# Designing a nanobody against the quinol monooxygenase YgiN

The target was YgiN, a quinol monooxygenase from Silvimonas, and the sequence used may represent one domain of the protein.

Target sequence: MFVQLVQSRLKDPNAHDVYLALTQDMLAWLRVQAGFVAYELYEGDGYFFDRLVWEDESSCRAAADRFMDTGTAFSMLALVQPEIHTLLGEEIVVAAAQPVA

Starting nanobody: QVQLQESGGGLVQAGGSLRLSCTASGRPLKITRMGWFRQAPGKEREFVATVSWRRGSTDYADSVKGRFTISRDNAKNTVYLQMNSLKPEDTAVYYCAAIDMDEMFFATFSFYWGQGTQVTVSS

Predicted complex (target, then binder):
């Protein structure tokens, strides 16, 4: 599995609900992309952070490139600070809590 | 620095047409898309249309689909918005917007706005 992590900050905190509505539009778009596996959105103190899981790196990169062609992406970028932090990587270890005997 | 200049706004009767233009000047690093937003009195600025610079792919707000067409002329750094079948609810200040961004997995970007051009649709 290949993972993209993205952190964004709003320019104006009052755009919170508008931005969340746009993330629903983005999710609808993601669900029909080749190689899409999972999406998680987190909200921290003054920022959003999401985790996008793809079957492979090529699927991730192709989808990211095409998402930037959408009006959803354009609208989201109008609302966020210009400093966006993106990390890419492969899953190496995946573990869950062991059941208690 | 990038500057965006809109033109083509004005007064038109309902059912009529207008064509807006927006030209980017200055020395952008890499414009990746341009588009249009609008703001009616007492409302939030809303997305209207966008076109990607490289692929020419377009997207539209649902409220304008089938009536508005966005196009680009890369050689002139210009985007056009053809607005047909205009309605009174299309009355707004129309703002050109552009993204100047360095890579697909961007660390930073610049988002530029034009000054706006008034479109007024009378019944």
């Amino acid at each position: 599995m290949f993972v993209q992590l993205v952190q964004s900050r709003l320019k104006d905190p009052n755009a919170h609900d508008v931005y969340l509505a746009l993330t629903q539009d983005m999710l609808a778009w993601l669900r029909v992309q080749a190689g899409f596996v999972a999406y998680e959105l987190y909200e921290g103190d003054g920022y959003f952070f999401d985790r996008l899981v793809w079957e492979d790196e090529s699927s991730c990169r192709a989808a990211a490139d095409r998402f930037m062609d959408t009006g959803t992406a354009f609208s989201m970028l109008a609302l966020v600070q210009p400093e966006i932090h993106t990390l890419l990587g492969e899953e190496i270890v995946v573990a869950a809590a062991q059941p208690v005997a | 620095q990038v500057q965006l200049q809109e033109s083509g706004g004005g007064l038109v009767q309902a059912g009529g047409s207008l064509r807006l233009s927006c030209t980017a000047s200055g020395r952008p690093l890499k414009i990746t898309r341009m588009g249009w937003f609008r703001q009616a009195p007492g409302k939030e600025r809303e997305f209207v249309a966008t076109v990607s610079w490289r692929r020419g792919s377009t997207d539209y707000a649902d409220s304008v689909k089938g009536r508005f067409t966005i196009s680009r002329d890369n050689a002139k750094n210009t985007v056009y918005l053809q607005m047909n079948s205009l309605k009174p609810e299309d009355t707004a200040v129309y703002y050109c917007a552009a993204i100047d961004m360095d890579e697909m997995f961007f660390a930073t970007f610049s988002f530029y706005w034009g000054q706006g051009t008034q479109v007024t649709v009378s019944s």

The site ran along a helical stretch of the target, from about Arg61 to Ala78, and continued through a loop containing Pro82 and Ile84 into a strand bearing Leu88. It offered both acidic residues (Asp65, Asp69) and hydrophobic ones (Met68, Phe74, Leu77). Numbering is sequential along each chain, rather than following an antibody scheme.

All structures and outcomes here were computed from models of the binding interface, and none was measured. Each design was built on the best one so far, the incumbent, and compared with it. Substitutions always refer to the nanobody.

## 1. Phe109Tyr and Phe111Ser

The predicted effect of these CDR3 substitutions was strongly negative. Phe109 had rested against the target's Leu77, Val80, Gln81, Pro82 and Ile84. Tyrosine kept Leu77 and Ile84, reached Met68 and formed a backbone hydrogen bond with Pro82, but lost the other packing. Ser111 hydrogen-bonded to the target's Lys11, where Phe111 had covered Phe74, Leu77 and Ala78. The new polar contacts apparently could not replace the hydrophobic ones, and the starting design remained the incumbent.

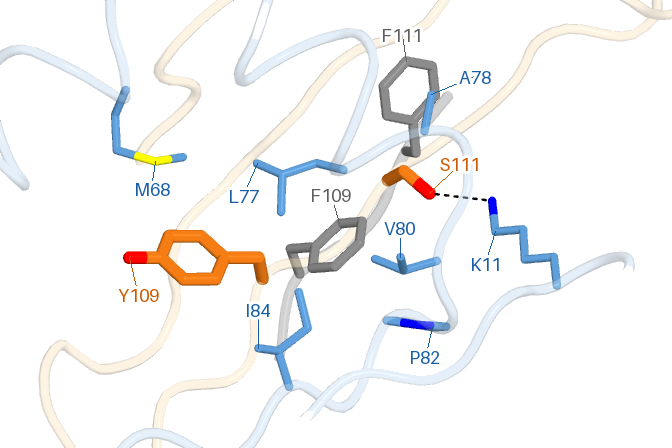
Phe109Tyr and Phe111Ser, with old side chains in gray, new ones in orange and target residues, including Lys11, Leu77 and Pro82, in blue. Dashes in these pictures mark polar contacts in a single prediction; a bond that most other predictions lack is treated as absent in the text.

## 2. Thr108Ile and Phe109Val

This design was predicted to bind far worse. In CDR3, Thr108 had only grazed the target's Pro82, whereas Phe109 had spanned the surface from Leu77 to Ile84. The variant could not be placed reliably on the target, so its contacts were unknown. Losing the large ring was a plausible cause, though the substitutions could not be separated.

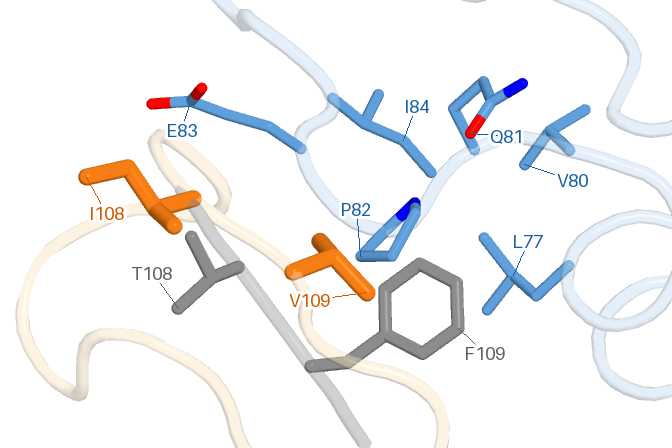
Thr108Ile and Phe109Val near the target's Leu77, Pro82, Glu83 and Ile84.

## 3. Asp59Asn and Phe109Ile

The pair had a large negative predicted effect. Asp59, in CDR2, had sat against the target's Gly71 and hydrogen-bonded to its backbone. Asparagine removed the charge there, while isoleucine replaced the flat ring at 109 with a smaller, branched group. Again no trustworthy binding pose emerged, leaving the cause uncertain.

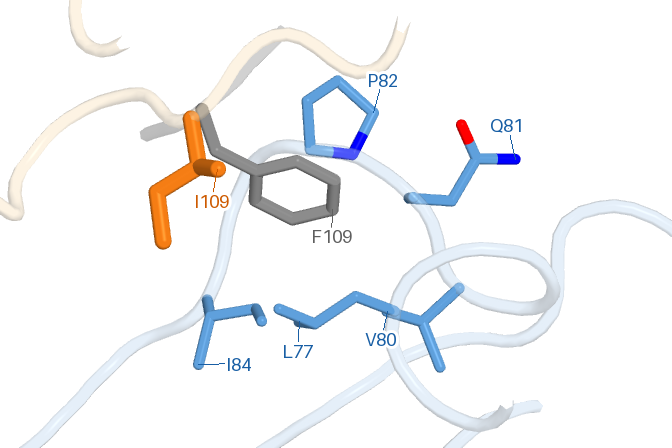
Phe109Ile, with the variant laid onto the earlier design's pose, beside the target's Leu77, Val80, Pro82 and Ile84.

## 4. Phe105Tyr and Thr108Trp

Predicted binding was worse with these two CDR3 substitutions. Phe105 had lain against the target's Arg61, Ala64 and Leu88, and tyrosine exchanged Ala64 for Thr86. Trp108 reached the target's Glu83, an acidic partner that probably offered little to a bulky ring. Either change could have been responsible.

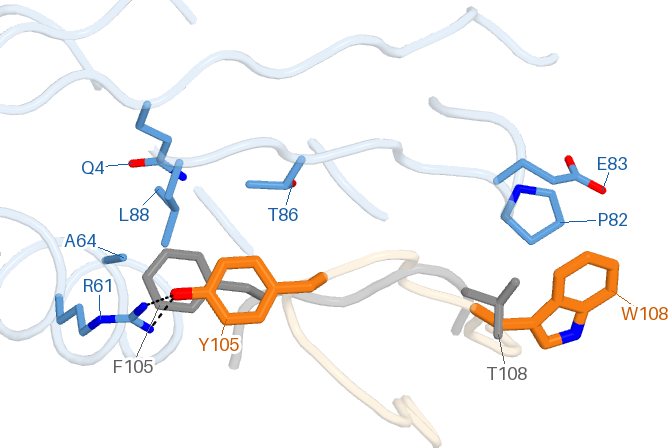
Phe105Tyr and Thr108Trp among the target's Arg61, Ala64, Glu83, Thr86 and Leu88.

## 5. Phe109Asp

On its own, this substitution had a negative predicted effect. The broad contact made by phenylalanine dwindled to a faint brush with the target's Leu77 and Pro82. A short, charged side chain prefers water to a greasy surface, which probably explained the retreat. The nanobody's Ser57 also lost its hydrogen bond to the target's Asp69.

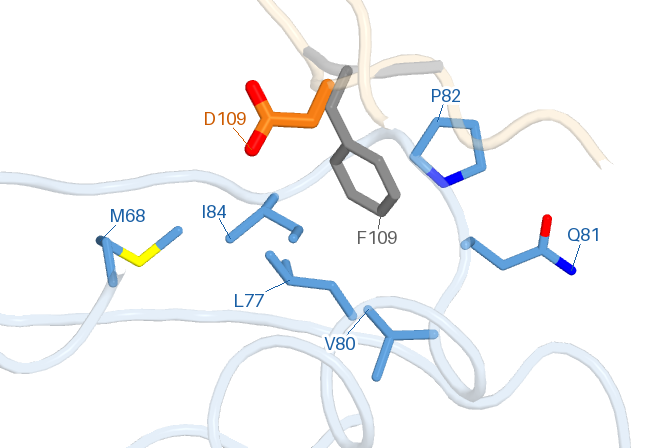
Phe109Asp beside the target's Leu77, Val80, Pro82 and Ile84.

## 6. Asp59Ala

The alanine variant was predicted to bind worse. Ala59 touched the target's Thr70 but lost the hydrogen bond to the Gly71 backbone, which a methyl group cannot make. That bond therefore seemed useful. Arg55 in CDR2 also lost a hydrogen bond, to the backbone of the target's Asp65.

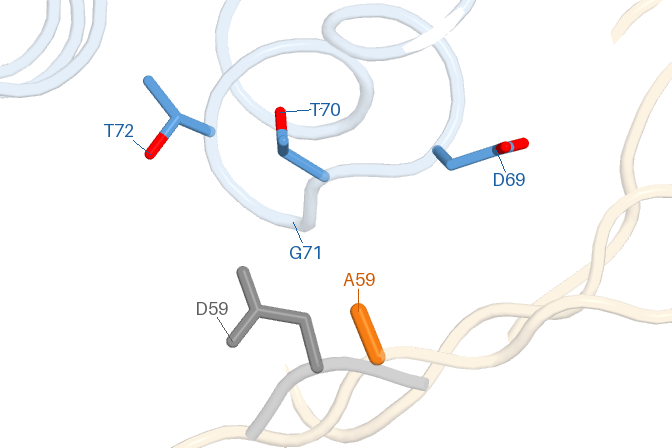
Asp59Ala next to the target's Asp69, Thr70, Gly71 and Thr72.

## 7. Met34Ala

This CDR1 substitution had a positive predicted effect, and the design became the incumbent. The contacts did not explain why: methionine and alanine both had only marginal contact with the target's Phe74. Arg55 again lost its hydrogen bond to the Asp65 backbone, so that bond was evidently not essential.

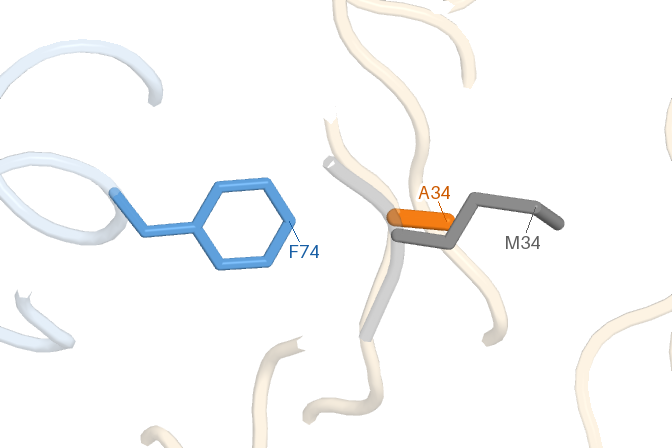
Met34Ala near the target's Phe74.

## 8. Ser57Ile and Phe106Ser

Together, these substitutions were predicted to bind better, and both were carried forward. In CDR2, Ile57 gave up serine's hydrogen bond to the target's Asp69 but still leaned against it. In CDR3, Phe106 had only skimmed the target's Ile84 and Thr86, so serine sacrificed little. Nearby, Thr108 gained a hydrogen bond to the backbone of the target's Pro82. Removing an underused ring may have let the loop settle, but neither substitution could be credited alone.

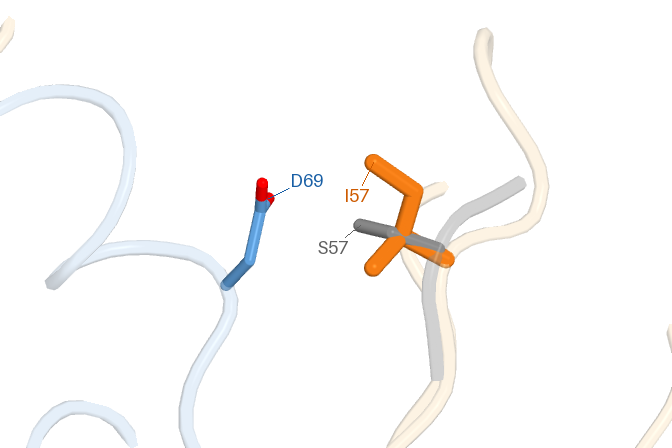
Ser57Ile beside the target's Asp69.

## 9. Arg33Tyr and Phe109Val

The predicted effect was strongly negative. Arg33, in CDR1, had formed a salt bridge with the target's Asp69, hydrogen-bonded to the Met68 backbone and rested on Phe74. Tyrosine touched Met68 and Phe74 but made neither polar interaction. Val109 kept Leu77, Ile84 and the backbone hydrogen bond that Phe109 now made with Pro82, but no longer covered Val80, Gln81 or Pro82. Contacts thus thinned in two separate regions.

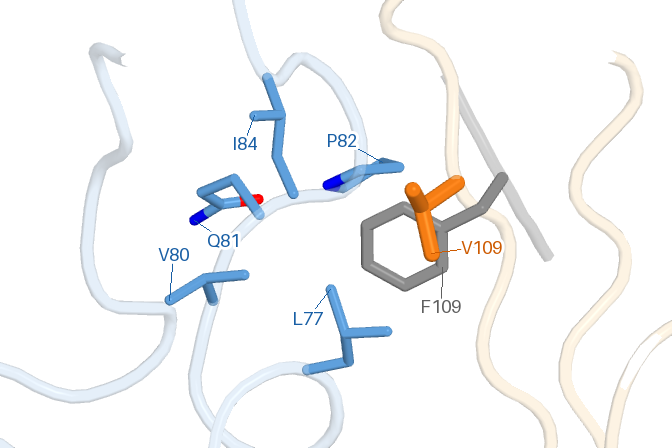
Phe109Val against the target's Leu77, Val80, Gln81, Pro82 and Ile84.

## 10. Ile57Arg

Predicted binding was essentially unchanged, so Ile57 stayed. Arginine rested against the target's Asp69 as isoleucine had, without forming a salt bridge. Placing a positive charge near an acid did not guarantee a pairing, perhaps because the nanobody's Arg33 and Arg55 already served this one.

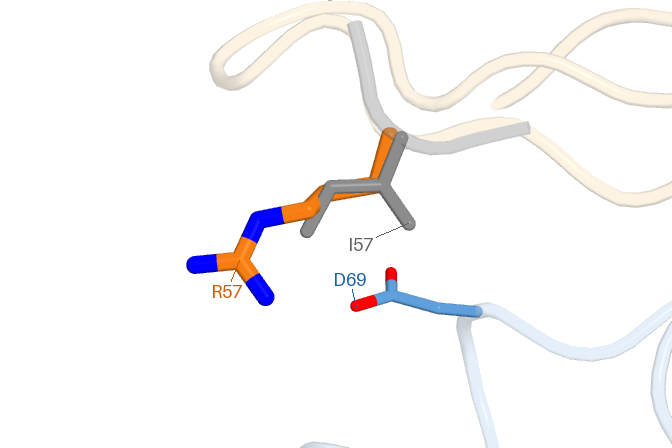
Ile57Arg alongside the target's Asp69.

## 11. Arg33Gly

This single substitution was predicted to bind far worse. With the side chain gone, so were the salt bridge to the target's Asp69, the hydrogen bond to Met68 and nearly all contact with Phe74. The nanobody's Ser52 picked up a hydrogen bond to Asp69, which did not compensate. Arginine probably suited this spot because its long stem could lie against a ring while its charged tip met an acid.

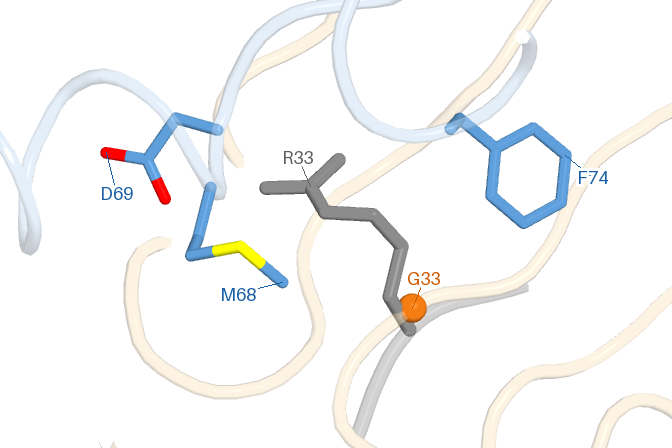
Arg33Gly near the target's Met68, Asp69 and Phe74.

## 12. Phe105Trp and Phe111Thr

These CDR3 substitutions had a strongly negative predicted effect. Although larger, Trp105 kept only the target's Arg61 and Leu88, losing Ala64 and Thr86. Thr111 scarcely reached Leu77 and left Phe74 and Ala78 altogether. Both positions appeared to fit less well, so the loss could not be assigned to one.

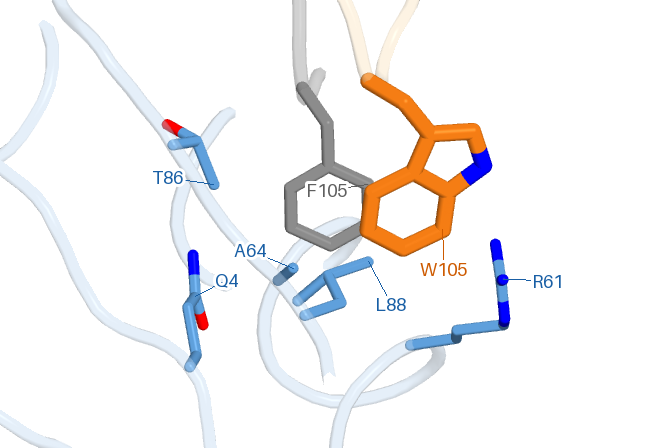
Phe105Trp among the target's Gln4, Arg61, Ala64, Thr86 and Leu88.

## 13. Thr108Ala

The predicted effect was neutral, and Thr108 was retained. Alanine lost the hydrogen bond to the backbone of the target's Pro82 and stayed only loosely in touch with it. That bond seemed to be worth little, as is common where water can supply an equivalent partner.

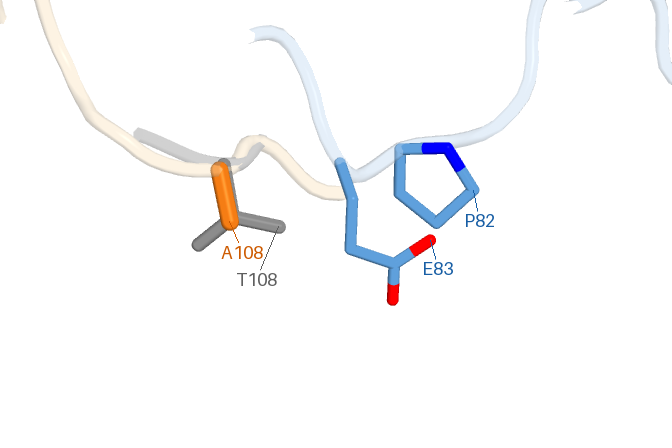
Thr108Ala beside the target's Pro82 and Glu83.

## 14. Asp59Asn and Phe111Leu

Despite looking conservative, this pair was predicted to bind much worse. Asn59 lost the hydrogen bond to the target's Gly71 and the close fit against Thr70 and Gly71. Leu111 held on to Leu77 but not Phe74 or Ala78. Similar shape at 59 and similar greasiness at 111 did not preserve the contacts, although their separate costs were unknown.

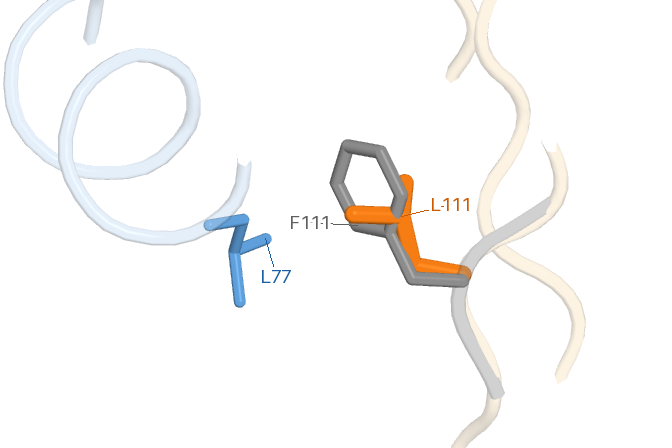
Phe111Leu near the target's Leu77, with the old binder laid onto the new pose.

## 15. Phe109Val

Tested alone, valine had a negative predicted effect. As in design 9, it kept the target's Leu77, Ile84 and the backbone bond with Pro82, but was apparently too short to cover Val80, Gln81 and Pro82. Design 9 had fallen further from the same incumbent, suggesting that Arg33Tyr had carried a cost of its own.

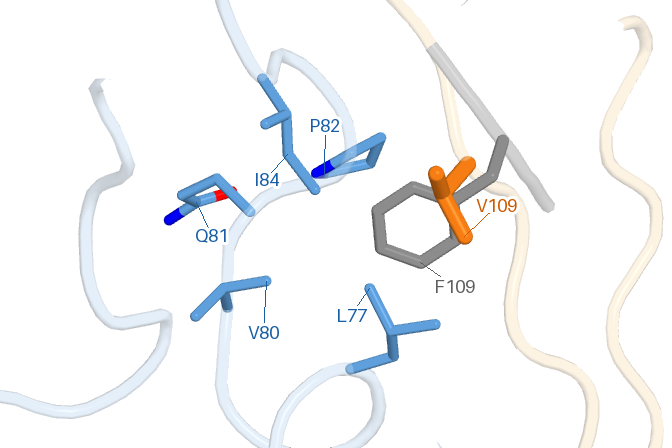
Phe109Val beside the target's Leu77, Val80, Pro82 and Ile84.

## 16. Gly35Met

Predicted binding became far worse with this CDR1 substitution. Gly35 had sat just within reach of the target's Phe74, and the methionine variant yielded no dependable pose. One possible reason was crowding: glycine may have left room for Phe74 to nestle among the nanobody's Phe37, Phe47, Thr50, Ala97 and Ile99.

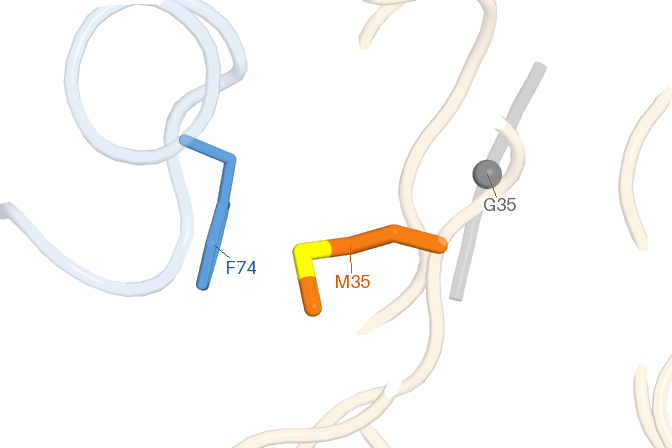
Gly35Met near the target's Phe74.

## 17. Asp59Glu and Ser106Thr

The predicted effect of this pair was negative. Glu59 preserved the hydrogen bond to the target's Gly71 backbone and the contact with Thr70, but no longer fitted snugly against Gly71. Thr106, like serine, only grazed Ile84. Glutamate's extra length may have loosened the fit, though it was not tested alone.

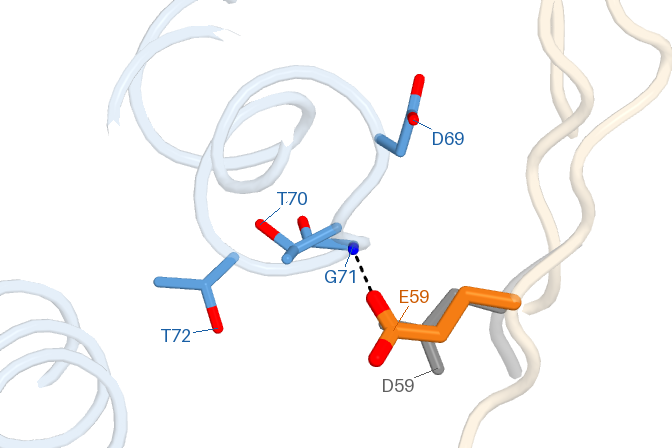
Asp59Glu by the target's Asp69, Thr70, Gly71 and Thr72.

## 18. Ile99Leu and Met104Ala

This design was predicted to bind better and became the incumbent. In CDR3, Leu99 kept isoleucine's contacts with the target's Phe74 and Leu77. Met104 had lain against Ala64 and Asp65, whereas Ala104 touched Ala64 and Met68. The nanobody's Met101 also gained contact with Met68, while Arg55 lost its salt bridge to Asp65. Trading an acidic neighbor for a hydrophobic one may have helped, but the gain belonged to the pair.

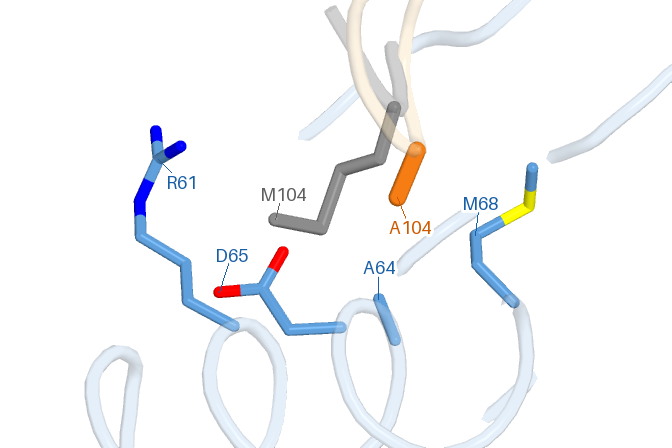
Met104Ala among the target's Arg61, Ala64, Asp65 and Met68.

## 19. Trp53Ile and Ala107Ser

These substitutions left predicted binding about the same and were not kept. Position 53, in CDR2, made no lasting contact with the target in either form. Position 107, in CDR3, hydrogen-bonded to the target's Ile84 backbone to backbone, an interaction that serine made just as alanine had.

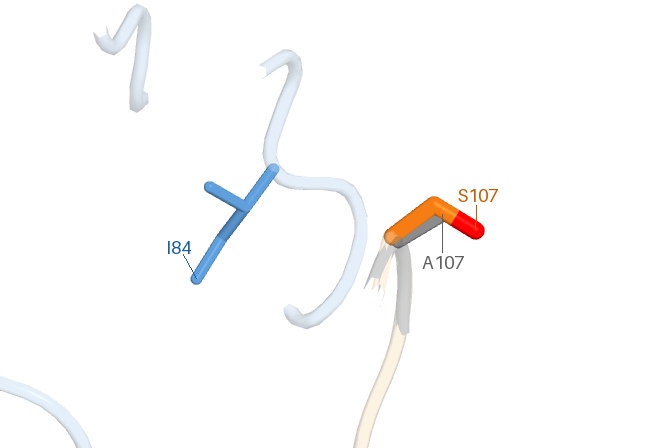
Ala107Ser next to the target's Ile84.

## The final design

Design 18 was the best overall, carrying Met34Ala, Ser57Ile, Ile99Leu, Met104Ala and Phe106Ser. It was predicted to bind far better than the starting nanobody, and its interface was modelled with confidence.

Final sequence: QVQLQESGGGLVQAGGSLRLSCTASGRPLKITRAGWFRQAPGKEREFVATVSWRRGITDYADSVKGRFTISRDNAKNTVYLQMNSLKPEDTAVYYCAALDMDEAFSATFSFYWGQGTQVTVSS

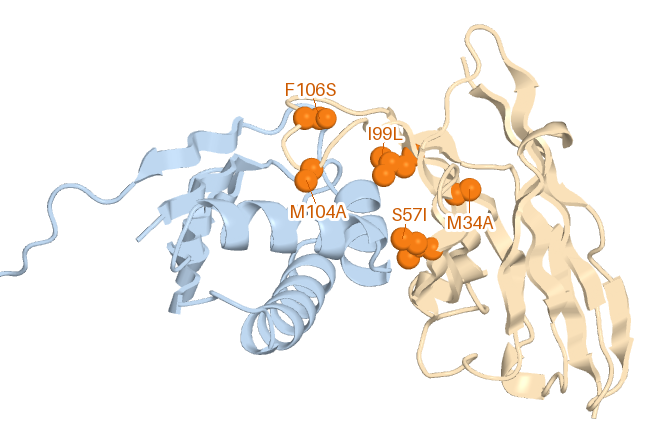
The final complex, with the target in pale blue, the nanobody in pale orange and side chains that differ from the start as orange spheres.

## What this target wants from a binder

The predictions favored broad hydrophobic coverage of the target's Phe74, Leu77 and the loop from Val80 to Ile84. The nanobody's Phe109 was the clearest case, since both aspartate and valine weakened predicted binding there. Phe111 and Phe105 also looked worth keeping, though they were only ever changed alongside other residues. Leu99 and the framework's Phe37 and Phe47 helped enclose the target's Phe74, and nanobody position 35 appeared to need the space left by glycine.

Among polar contacts, the models favored Arg33, pairing with the target's Asp69 and the Met68 backbone, and Asp59, accepting a hydrogen bond from Gly71. The interactions of Arg55 with Asp65 and of Thr108 with Pro82 seemed dispensable.

The predicted gains came with changes around these anchors: alanine at 34, isoleucine at 57 paired with serine at 106, and leucine at 99 paired with alanine at 104. The predictions argued against shrinking the contacting phenylalanines or making them polar, against adding bulk at 35, and against giving up Arg33 or Asp59.